# Reviewing an antibody Fv against the exodeoxyribonuclease VII small subunit

The binder covers a mostly helical surface where hydrophobic side chains lie among acidic ones, along with part of a short loop. That surface belongs to the small subunit of exodeoxyribonuclease VII, from a bacterium of the candidate phyla. Every structure and binding effect described here is computed, not measured.

Target sequence: MSVKNKQTIAEKTAKLDELVAWFDSGDFELEKALDKYTEAEKLAQEIEKDLLALKNNIEIVKAKFTESE

Starting Fv: VH: QVQLVQSGAEVKKPGSSVKVSCKASGGSFDMYYYSWVRQAPGQGLEWMGGIIAILDRANYAQKFQGRVTITADESTSTAYMELSSLRSEDTAVYYCARRPIPSILKAFLPPGGFGIWGQGTTVTVSS VL: QSALTQPASVSASPGQSITISCTGTSSDVRFGLFVSWYQQHPGKAPKLLIFDVSKRPSGVSHRFSGSKSGNTASLTISGLQAEDEADYYCSSRARGQQVVFGTGTKVTVL

Predicted structure:
Amino acid sequence: MSVKNKQTIAEKTAKLDELVAWFDSGDFELEKALDKYTEAEKLAQEIEKDLLALKNNIEIVKAKFTESE
Amino acid sequence: QVQLVQSGAEVKKPGSSVKVSCKASGGSFDMYYYSWVRQAPGQGLEWMGGIIAILDRANYAQKFQGRVTITADESTSTAYMELSSLRSEDTAVYYCARRPIPSILKAFLPPGGFGIWGQGTTVTVSS
Amino acid sequence: QSALTQPASVSASPGQSITISCTGTSSDVRFGLFVSWYQQHPGKAPKLLIFDVSKRPSGVSHRFSGSKSGNTASLTISGLQAEDEADYYCSSRARGQQVVFGTGTKVTVL
């Protein structure tokens, strides 16, 4: 991922919090609910991909230590 | 078969803090929401807060905001709840419980129920 | 934070059916009342009976069923048995990702 486009998982989680909070806010509009849900779903999928990538990196590092014995 | 195993009973003085642990044994830890629920003697269930373990993202009941801290440690498969500035009214059994989050989006939306509960930890606050 | 209101107690004879109501105040739950139900025997942790209004986890008796009408959810226990004597709590998500438990209902088997 490029440095310019990279958000941390924590930053993406904070954005997802804001999107979900919109549904409870005074700004809620039924006409916009589908678009907001789609945006939230896409962001959640990005977080899932980042978590998977982070887990794979951890397993690679663990494998190196196990093999070096 | 997963069990949530909690730390032992505690006797505390007013003004001190207590930290209760909740270890997920015999199963995965990550894709769950861990909740802390207390029950004072003869009273009902009271939610204190919870944590999306894989995101390390906690949220708290308004009543306990500022006094409770909930954390998760993936390396030990353990969730923690720390309650500070203890009062006699905090005497209760403290339960941890968890629900699955089948996707990250579902962690933020209202689904499910808490299917696995710890055995409870009695905290007694006395002068 | 809004409470979910339940009757304080319900009693019936073995073999009868009972229904426990759980009523929420609607302003804090925009997307409807979605409840779970818990059974708690004295000195034990709560046990999940029903989630998402009417879904039963594996291993829970078909004698337990859940339903919803408007702002009221209901747990029905059919074929009441002695071991059903316990406290019962409903629970739901509320505004701001809060979790709310009902006031609790003591079921007595006569």
């Amino acid at each position: 991922m490029s440095v310019k486009n990279k958000q941390t998982i924590a930053e993406k989680t904070a954005k997802l919090d804001e999107l979900v909070a919109w549904f409870d806010s005074g700004d809620f509009e039924l006409e916009k609910a589908l678009d907001k849900y789609t945006e939230a779903e896409k962001l959640a999928q990005e977080i899932e991909k980042d978590l998977l990538a982070l887990k794979n990196n951890i397993e690679i590092v663990k494998a190196k230590f196990t093999e070096s014995e | 078969q997963v069990q949530l195993v909690q730390s032992g009973a505690e006797v505390k003085k007013p003004g001190s803090s207590v930290k209760v642990s909740c270890k997920a044994s015999g199963g995965s830890f990550d894709m769950y929401y861990y909740s802390w629920v207390r029950q004072a003697p003869g009273q009902g269930l009271e939610w204190m807060g919870g944590i999306i373990a894989i995101l390390d993202r906690a949220n708290y009941a308004q009543k306990f905001q500022g006094r409770v801290t909930i954390t998760a440690d993936e390396s030990t498969s353990t969730a923690y709840m720390e309650l500070s500035s203890l009062r006699s009214e905090d005497t209760a059994v403290y339960y941890c419980a968890r629900r699955p989050i089948p996707s990250i989006l579902k962690a933020f939306l209202p689904p499910g129920g808490f299917g696995i509960w710890g055995q409870g930890t009695t905290v007694t606050v006395s002068s | 934070q809004s409470a979910l209101t339940q009757p304080a107690s319900v009693s019936a004879s073995p073999g009868q059916s009972i229904t426990i109501s759980c009523t929420g105040t609607s302003s804090d739950v925009r997307f409807g009342l979605f409840v779970s139900w818990y059974q708690q025997h004295p000195g034990k942790a709560p046990k999940l009976l029903i989630f998402d209004v009417s879904k039963r986890p594996s291993g829970v008796s078909h004698r337990f069923s859940g339903s919803k009408s408007g702002n009221t959810a209901s747990l029905t226990i059919s074929g009441l048995q002695a071991e059903d004597e316990a406290d019962y709590y409903c629970s739901s998500r509320a505004r701001g990702q809060q979790v709310v438990f009902g006031t609790g209902t003591k079921v007595t088997v006569l």

Binder residues carry H: for the heavy chain or L: for the light chain, and target residues have no prefix. Numbering runs sequentially along each chain and follows no antibody scheme.

In the starting model, CDR-H3 lays H:I104, H:L105 and H:F108 against the helices. H:I54 rests on L51, while H:D30 and H:R57 form salt bridges with K55 and D17. The light chain covers the region from F23 to F28. Each step mutates the incumbent, the best design so far, and is judged against it.

## Step 1: H:L105R

The H:L105R variant probably binds the target much worse. In CDR-H3, the leucine packs against Y37, A40, E41 and A44, whereas the arginine variant cannot be placed reliably. Despite the nearby glutamate, this largely nonpolar patch seems a poor home for a long, charged side chain.

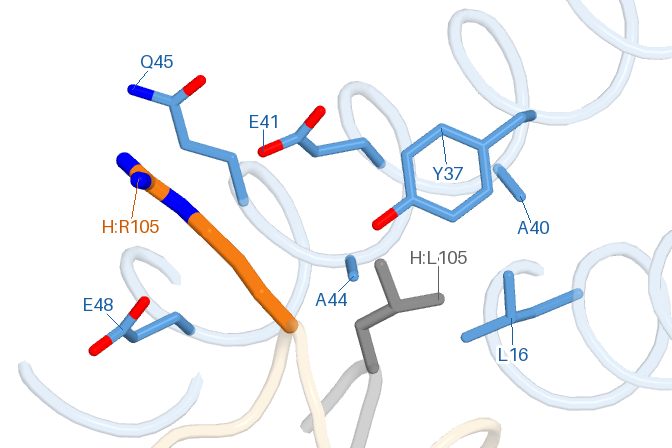
H:L105R near Y37, A40, E41 and A44, with the old side chain in gray, the new one in orange and target residues in blue. Throughout, dashed lines are the polar contacts of just the one model drawn; only those that persist from model to model count as bonds in the text.

## Step 2: H:L109K/L:R30K/L:R95P

The binder bearing H:L109K/L:R30K/L:R95P is predicted to stick far less well than the incumbent. H:L109 only grazes Y37, but L:R30 in CDR-L1 hydrogen-bonds to the backbone of F23 and S25 and packs on D24 and F28. L:R95 in CDR-L3 bonds to the D24 backbone, which a proline side chain cannot do. No dependable pose emerges, and the blame cannot be divided.

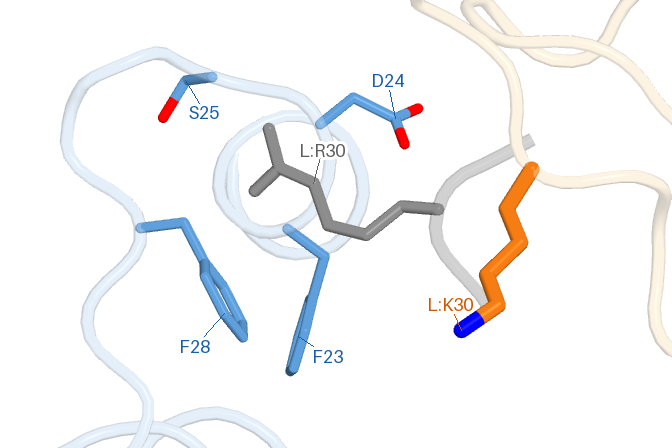
L:R30K beside F23, D24, S25 and F28, with the variant laid onto the earlier design's pose.

## Step 3: H:S103I/L:R30K/L:R95K

Placed in the incumbent, H:S103I/L:R30K/L:R95K seems unfavorable to binding. H:S103 barely reaches E48, and both lysines keep the charge of the arginines that bond to the target backbone. Charge alone may not reproduce those bonds, but the pose is uncertain and the isoleucine could equally be responsible.

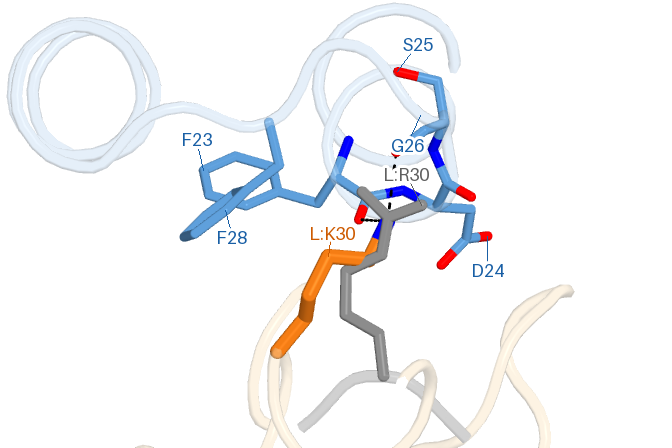
L:R30K near the target stretch from F23 to F28.

## Step 4: H:L55Y/H:S103A/H:F108L

Once H:L55Y/H:S103A/H:F108L is made, the modelled interaction is severely undermined. H:L55 in CDR-H2 skims I9, T13, I47 and L51, and H:S103 skims E48. H:F108 packs against T13, L16, D17 and V20, so losing its ring is a plausible cause, although the variant yields no trustworthy pose to check.

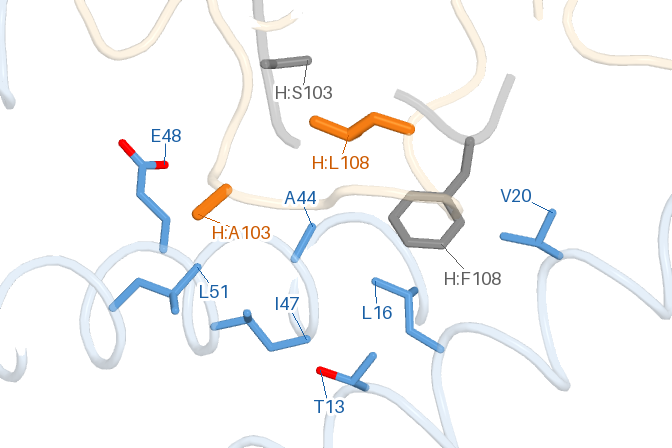
H:F108L and H:S103A with T13, L16, V20 and E48 among the surrounding residues.

## Step 5: H:L55F/H:F108L/L:R95E

After H:L55F/H:F108L/L:R95E, the binder is expected to lose much of the incumbent's affinity. Its placement is again unresolved. An aromatic at H:55 and leucine at H:108 recur, and L:R95E swaps a hydrogen-bond donor for a negative charge beside acidic D24. Any of these could contribute.

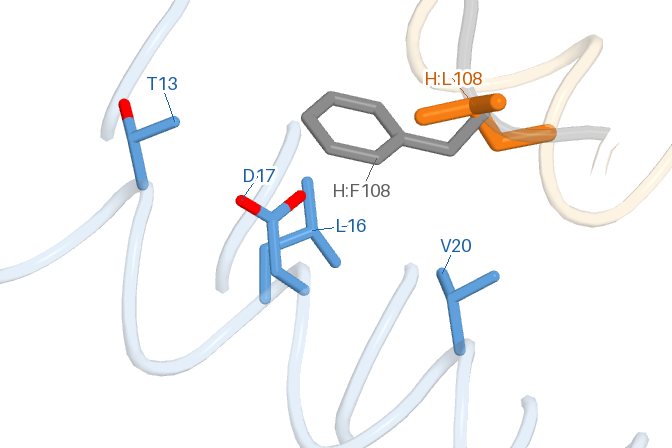
H:F108L facing T13, L16, D17 and V20.

## Step 6: H:I104G

The H:I104G variant probably binds much more weakly. The isoleucine packs on A44, I47, E48 and L51, and its backbone hydrogen-bonds to E48. Glycine removes the side chain and may loosen the loop that presents this bond. The model no longer settles on a convincing pose.

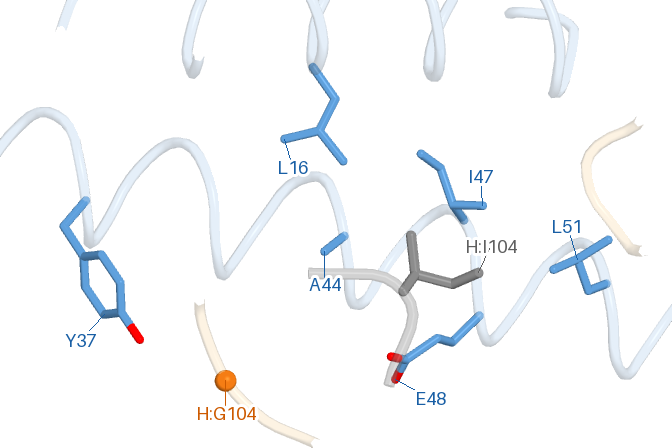
H:I104G near A44, I47, E48 and L51, with the variant overlaid on the earlier pose.

## Step 7: H:F108M

The binder bearing H:F108M is predicted to hold the target less well than the incumbent. Methionine stays hydrophobic, yet the variant has no reliable pose. This single mutation suggests that the patch from T13 to V20 prefers a flat, rigid ring to a flexible chain.

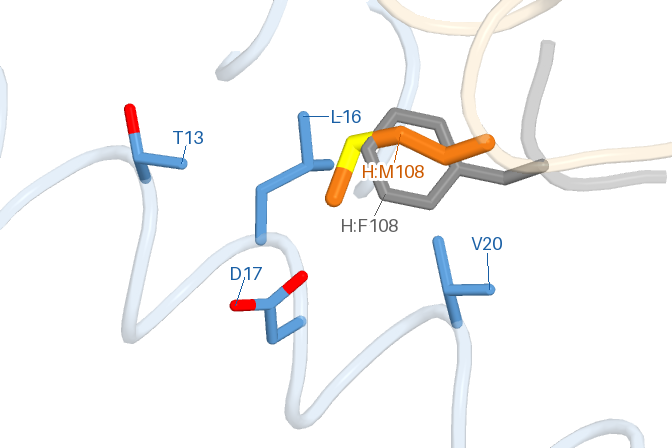
H:F108M beside T13, L16, D17 and V20.

## Step 8: H:S28D/H:M31F/H:R99D

In the model, H:S28D/H:M31F/H:R99D appears highly favorable to binding. In CDR-H1, H:M31 has no stable contact, whereas H:F31 packs against E48, L51 and L52, plausibly covering exposed leucine surface. H:L109 also settles onto V20, F23 and Y37. Meanwhile, packing is lost between H:R57 and T13, H:I104 and L51, and L:F31 and F23.

Neither H:28 nor H:99 steadily touches the target before or after, though the aspartates could act through loop shape or charge. The ring is the most visible explanation, but it is not isolated. All three mutations enter the incumbent.

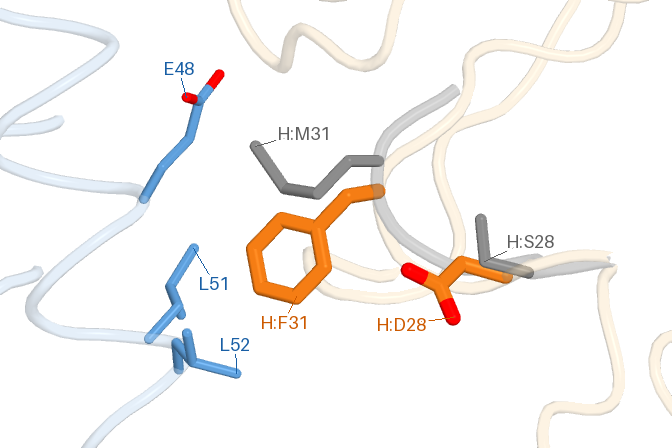
H:M31F and H:S28D with E48, L51 and L52, the old binder laid onto the new pose.

## Step 9: H:F31L/H:L105F/L:R93L

With H:F31L/H:L105F/L:R93L in place, the predicted interaction weakens. Leucine at H:31 retains only L52, and L:R93L removes a salt bridge to D24. H:F105 keeps the contacts with Y37, A40 and E41 and adds A44, but H:I104 loses its bond to E48 and H:F108 loses V20. The larger ring may displace CDR-H3, although the other losses could also account for the result.

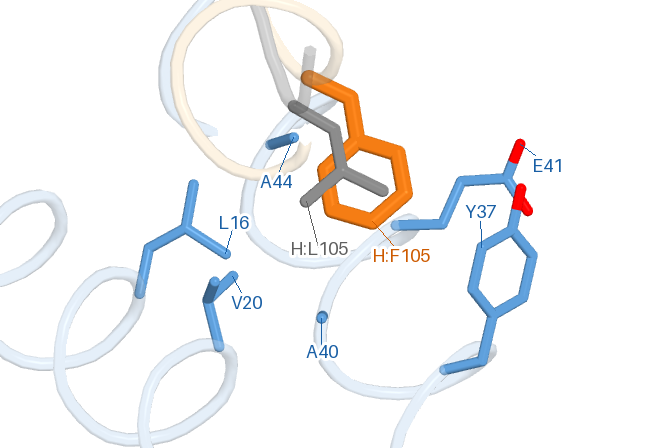
H:L105F against Y37, A40, E41 and A44.

## Step 10: H:R57W

After H:R57W, the binder is expected to show lower affinity than the incumbent. The CDR-H2 arginine forms a salt bridge with D17, while tryptophan merely brushes T13 and D17. H:L55 also loses its packing on L51. Aromatic bulk is apparently a poor substitute for the charge pair.

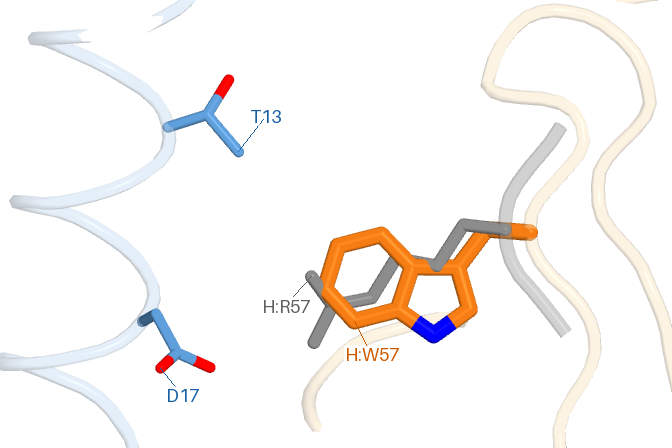
H:R57W next to T13 and D17.

## Step 11: H:P111I

The H:P111I variant probably binds the target better. This CDR-H3 proline makes no lasting contact, and isoleucine just reaches Y37. So light a touch hardly explains the gain, and freeing the backbone from the proline ring may contribute. The mutation is carried forward.

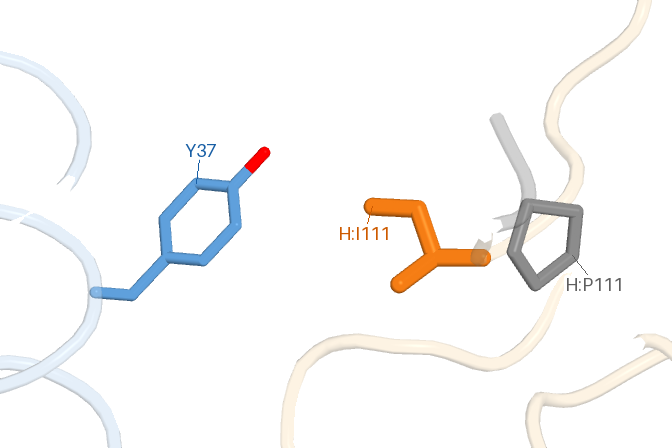
H:P111I near Y37.

## Step 12: H:F108Y/L:G32R/L:G96T

The binder bearing H:F108Y/L:G32R/L:G96T is predicted to stick less well than the incumbent. Tyrosine keeps L16, D17 and V20 but loses T13, perhaps because its hydroxyl shifts the ring. L:R32 grazes L30 as glycine does, though it brings a charge near that leucine. L:T96 preserves the backbone bond to D24. Only H:108 shows a clear contact loss, which does not prove it responsible.

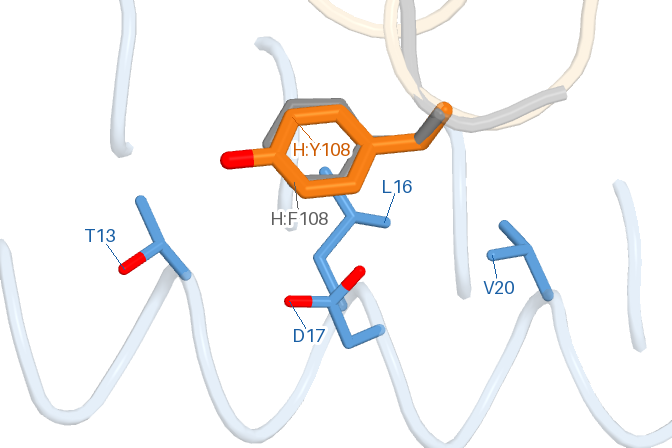
H:F108Y with T13, L16, D17 and V20.

## Step 13: H:G113N/L:R30S/L:G32I

Added to the incumbent, H:G113N/L:R30S/L:G32I seems to favor binding. L:S30 gives up the arginine's hydrogen bond to the S25 backbone but stays against F28, where L:V29 now joins it. L:I32 still only skims L30, and H:113 has no steady contact in either form.

CDR-L1 may fit better around F28, though no single mutation can take the credit. Arginine at L:30 is evidently dispensable in this setting. All three mutations are kept.

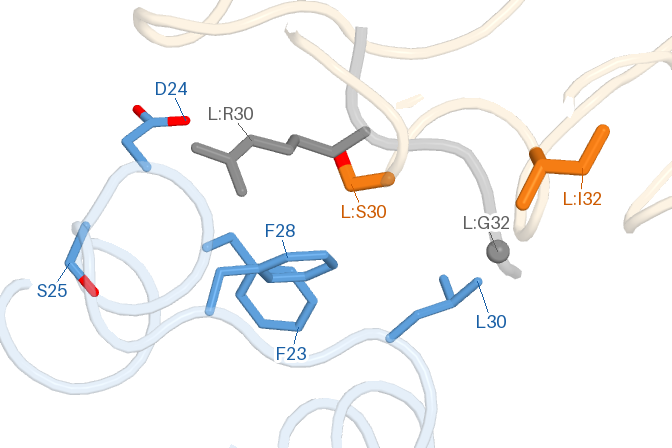
L:R30S and L:G32I near S25, F28 and L30.

## Step 14: H:L105N

Once H:L105N is made, the computed interaction is badly undermined. Leucine packs on Y37, A40 and E41, while the similarly sized but polar asparagine leaves the pose undetermined. Together with H:L105R, this suggests that the site needs nonpolar character.

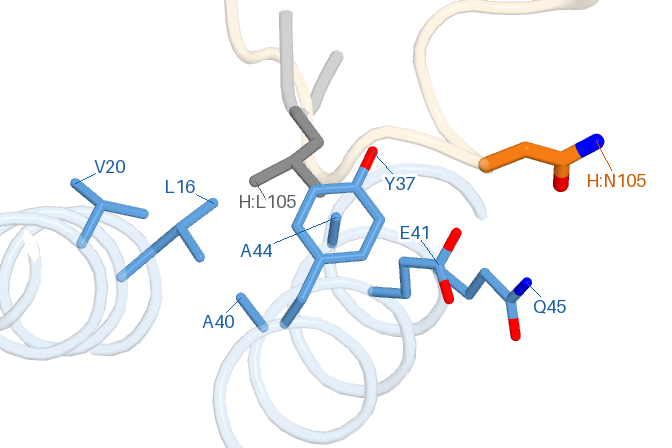
H:L105N near Y37, A40 and E41, with the variant superimposed on the earlier pose.

## Step 15: H-chain unchanged, L:G96T

After L:G96T, the binder is expected to roughly match the incumbent in affinity. Both residues bond to D24 through their backbone, which probably explains why the side chain matters little. It also makes this mutation a less likely culprit in step 12. The incumbent keeps glycine.

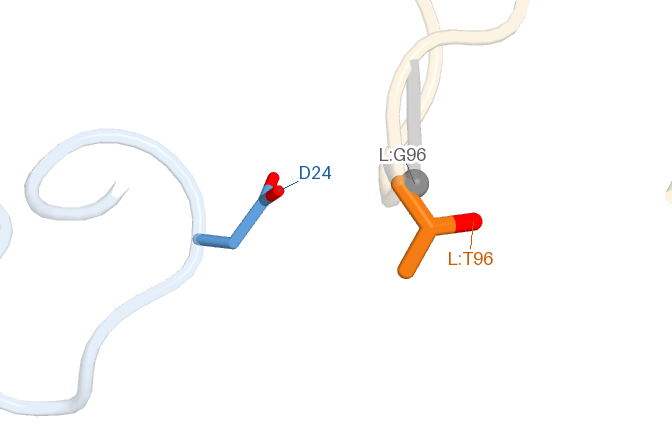
L:G96T beside D24.

## Step 16: H:R57H/H:I104F/L:I32F

The H:R57H/H:I104F/L:I32F variant probably binds far worse. Histidine loses the D17 salt bridge and finds no stable replacement. H:F104 adds L51 to the contacts with A44, I47 and E48, but loses the backbone bond to E48. L:F32 leaves L30, while L:L33 gains packing on A33. The added packing apparently fails to offset the missing polar contacts.

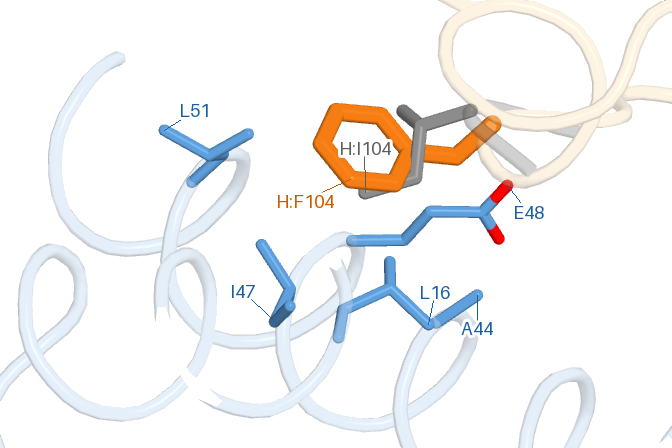
H:I104F among A44, I47, E48 and L51.

## Step 17: H:S103H/H:I104M/L:R95M

The binder bearing H:S103H/H:I104M/L:R95M is predicted to grip the target less well than the incumbent. H:H103 gains a hydrogen bond to E41, but H:M104 trades A44 for L51 and loses the backbone bond to E48. L:M95 still packs on D24 without bonding to its backbone, and L:V29 leaves F28. As with phenylalanine, replacing H:I104 may shift the loop, although the accompanying mutations cloud that inference.

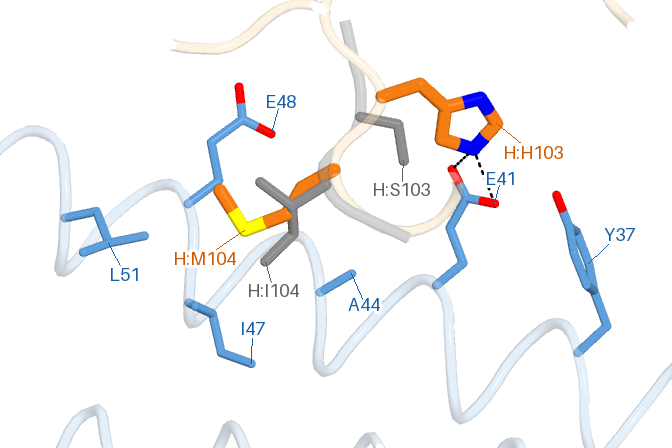
H:I104M and H:S103H with E41, A44, I47, E48 and L51.

## Step 18: H:K106I/H:F108L/H:L109F

In the incumbent, H:K106I/H:F108L/H:L109F seems detrimental to binding. H:I106 loses the lysine's faint touch on Y37, and H:L108 loses T13 while keeping L16, D17 and V20. H:F109 covers V20, F23 and Y37 just as leucine does.

Elsewhere, H:I104 gains L16 and L:F31 gains F28, but H:L55 leaves L51, and L:V29 and L:S30 leave F28. The result fits a preference for phenylalanine at H:108 without isolating it.

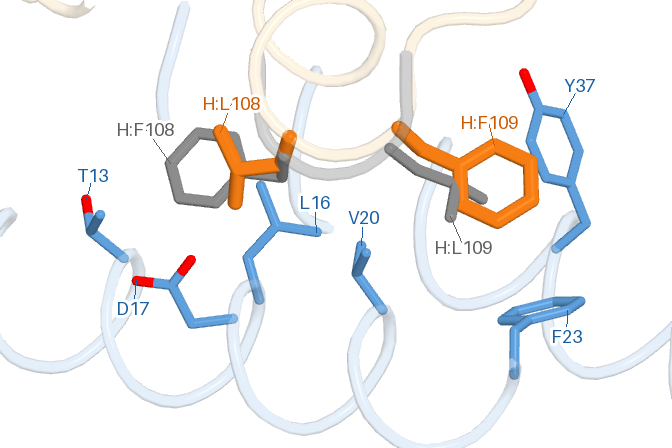
H:F108L and H:L109F facing T13, L16, D17, V20, F23 and Y37.

## The resulting design

The best design is the incumbent from step 13, carrying H:S28D/H:M31F/H:R99D/H:P111I/H:G113N and L:R30S/L:G32I. It is predicted to bind far better than the starting Fv, and its interface is modelled with confidence.

Final Fv: VH: QVQLVQSGAEVKKPGSSVKVSCKASGGDFDFYYYSWVRQAPGQGLEWMGGIIAILDRANYAQKFQGRVTITADESTSTAYMELSSLRSEDTAVYYCARDPIPSILKAFLPIGNFGIWGQGTTVTVSS VL: QSALTQPASVSASPGQSITISCTGTSSDVSFILFVSWYQQHPGKAPKLLIFDVSKRPSGVSHRFSGSKSGNTASLTISGLQAEDEADYYCSSRARGQQVVFGTGTKVTVL

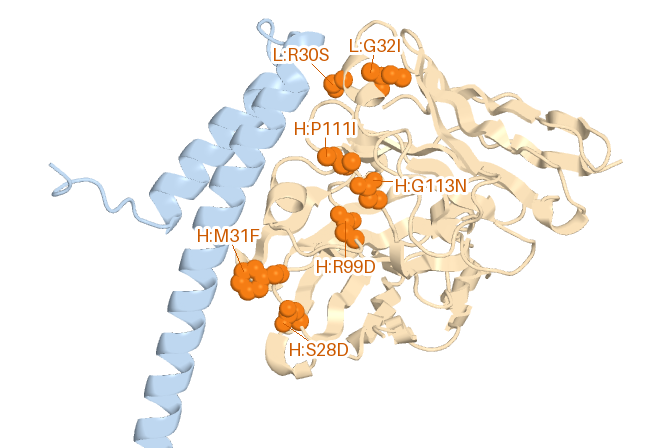
The final complex, with the target in pale blue, the binder in pale orange and side chains that differ from the start as orange spheres.

## What this target wants from a binder

The predictions favor a hydrophobic CDR-H3 lying along the helices. The best-supported choices are isoleucine at H:104 against A44, I47 and E48, leucine at H:105 against Y37, A40 and E41, and phenylalanine at H:108 against T13, L16, D17 and V20. H:L109 and H:I111 extend the cover over Y37. H:F31, H:I54 and H:L55 gather around L51, although the phenylalanine's benefit is seen only in combination.

Around that core, the models favor arginine at H:57 paired with D17. They also retain the H:D30 salt bridge to K55, which is never varied, and the hold on D24 by L:R93, L:R95 and the L:96 backbone, where glycine and threonine both serve. CDR-L1 supplies packing, with L:V29 and L:S30 on F28, L:L33 on L30, and L:F34 on F23 and Y37.

The predictions argue against polar or charged residues at H:105, glycine at H:104, methionine at H:108 and tryptophan at H:57. Leucine or tyrosine at H:108 and replacements of L:R95 also fare poorly, though only alongside other mutations. Extra packing deserves caution when it costs the D17 salt bridge or the backbone bond to E48, since every variant that loses either is predicted to bind worse.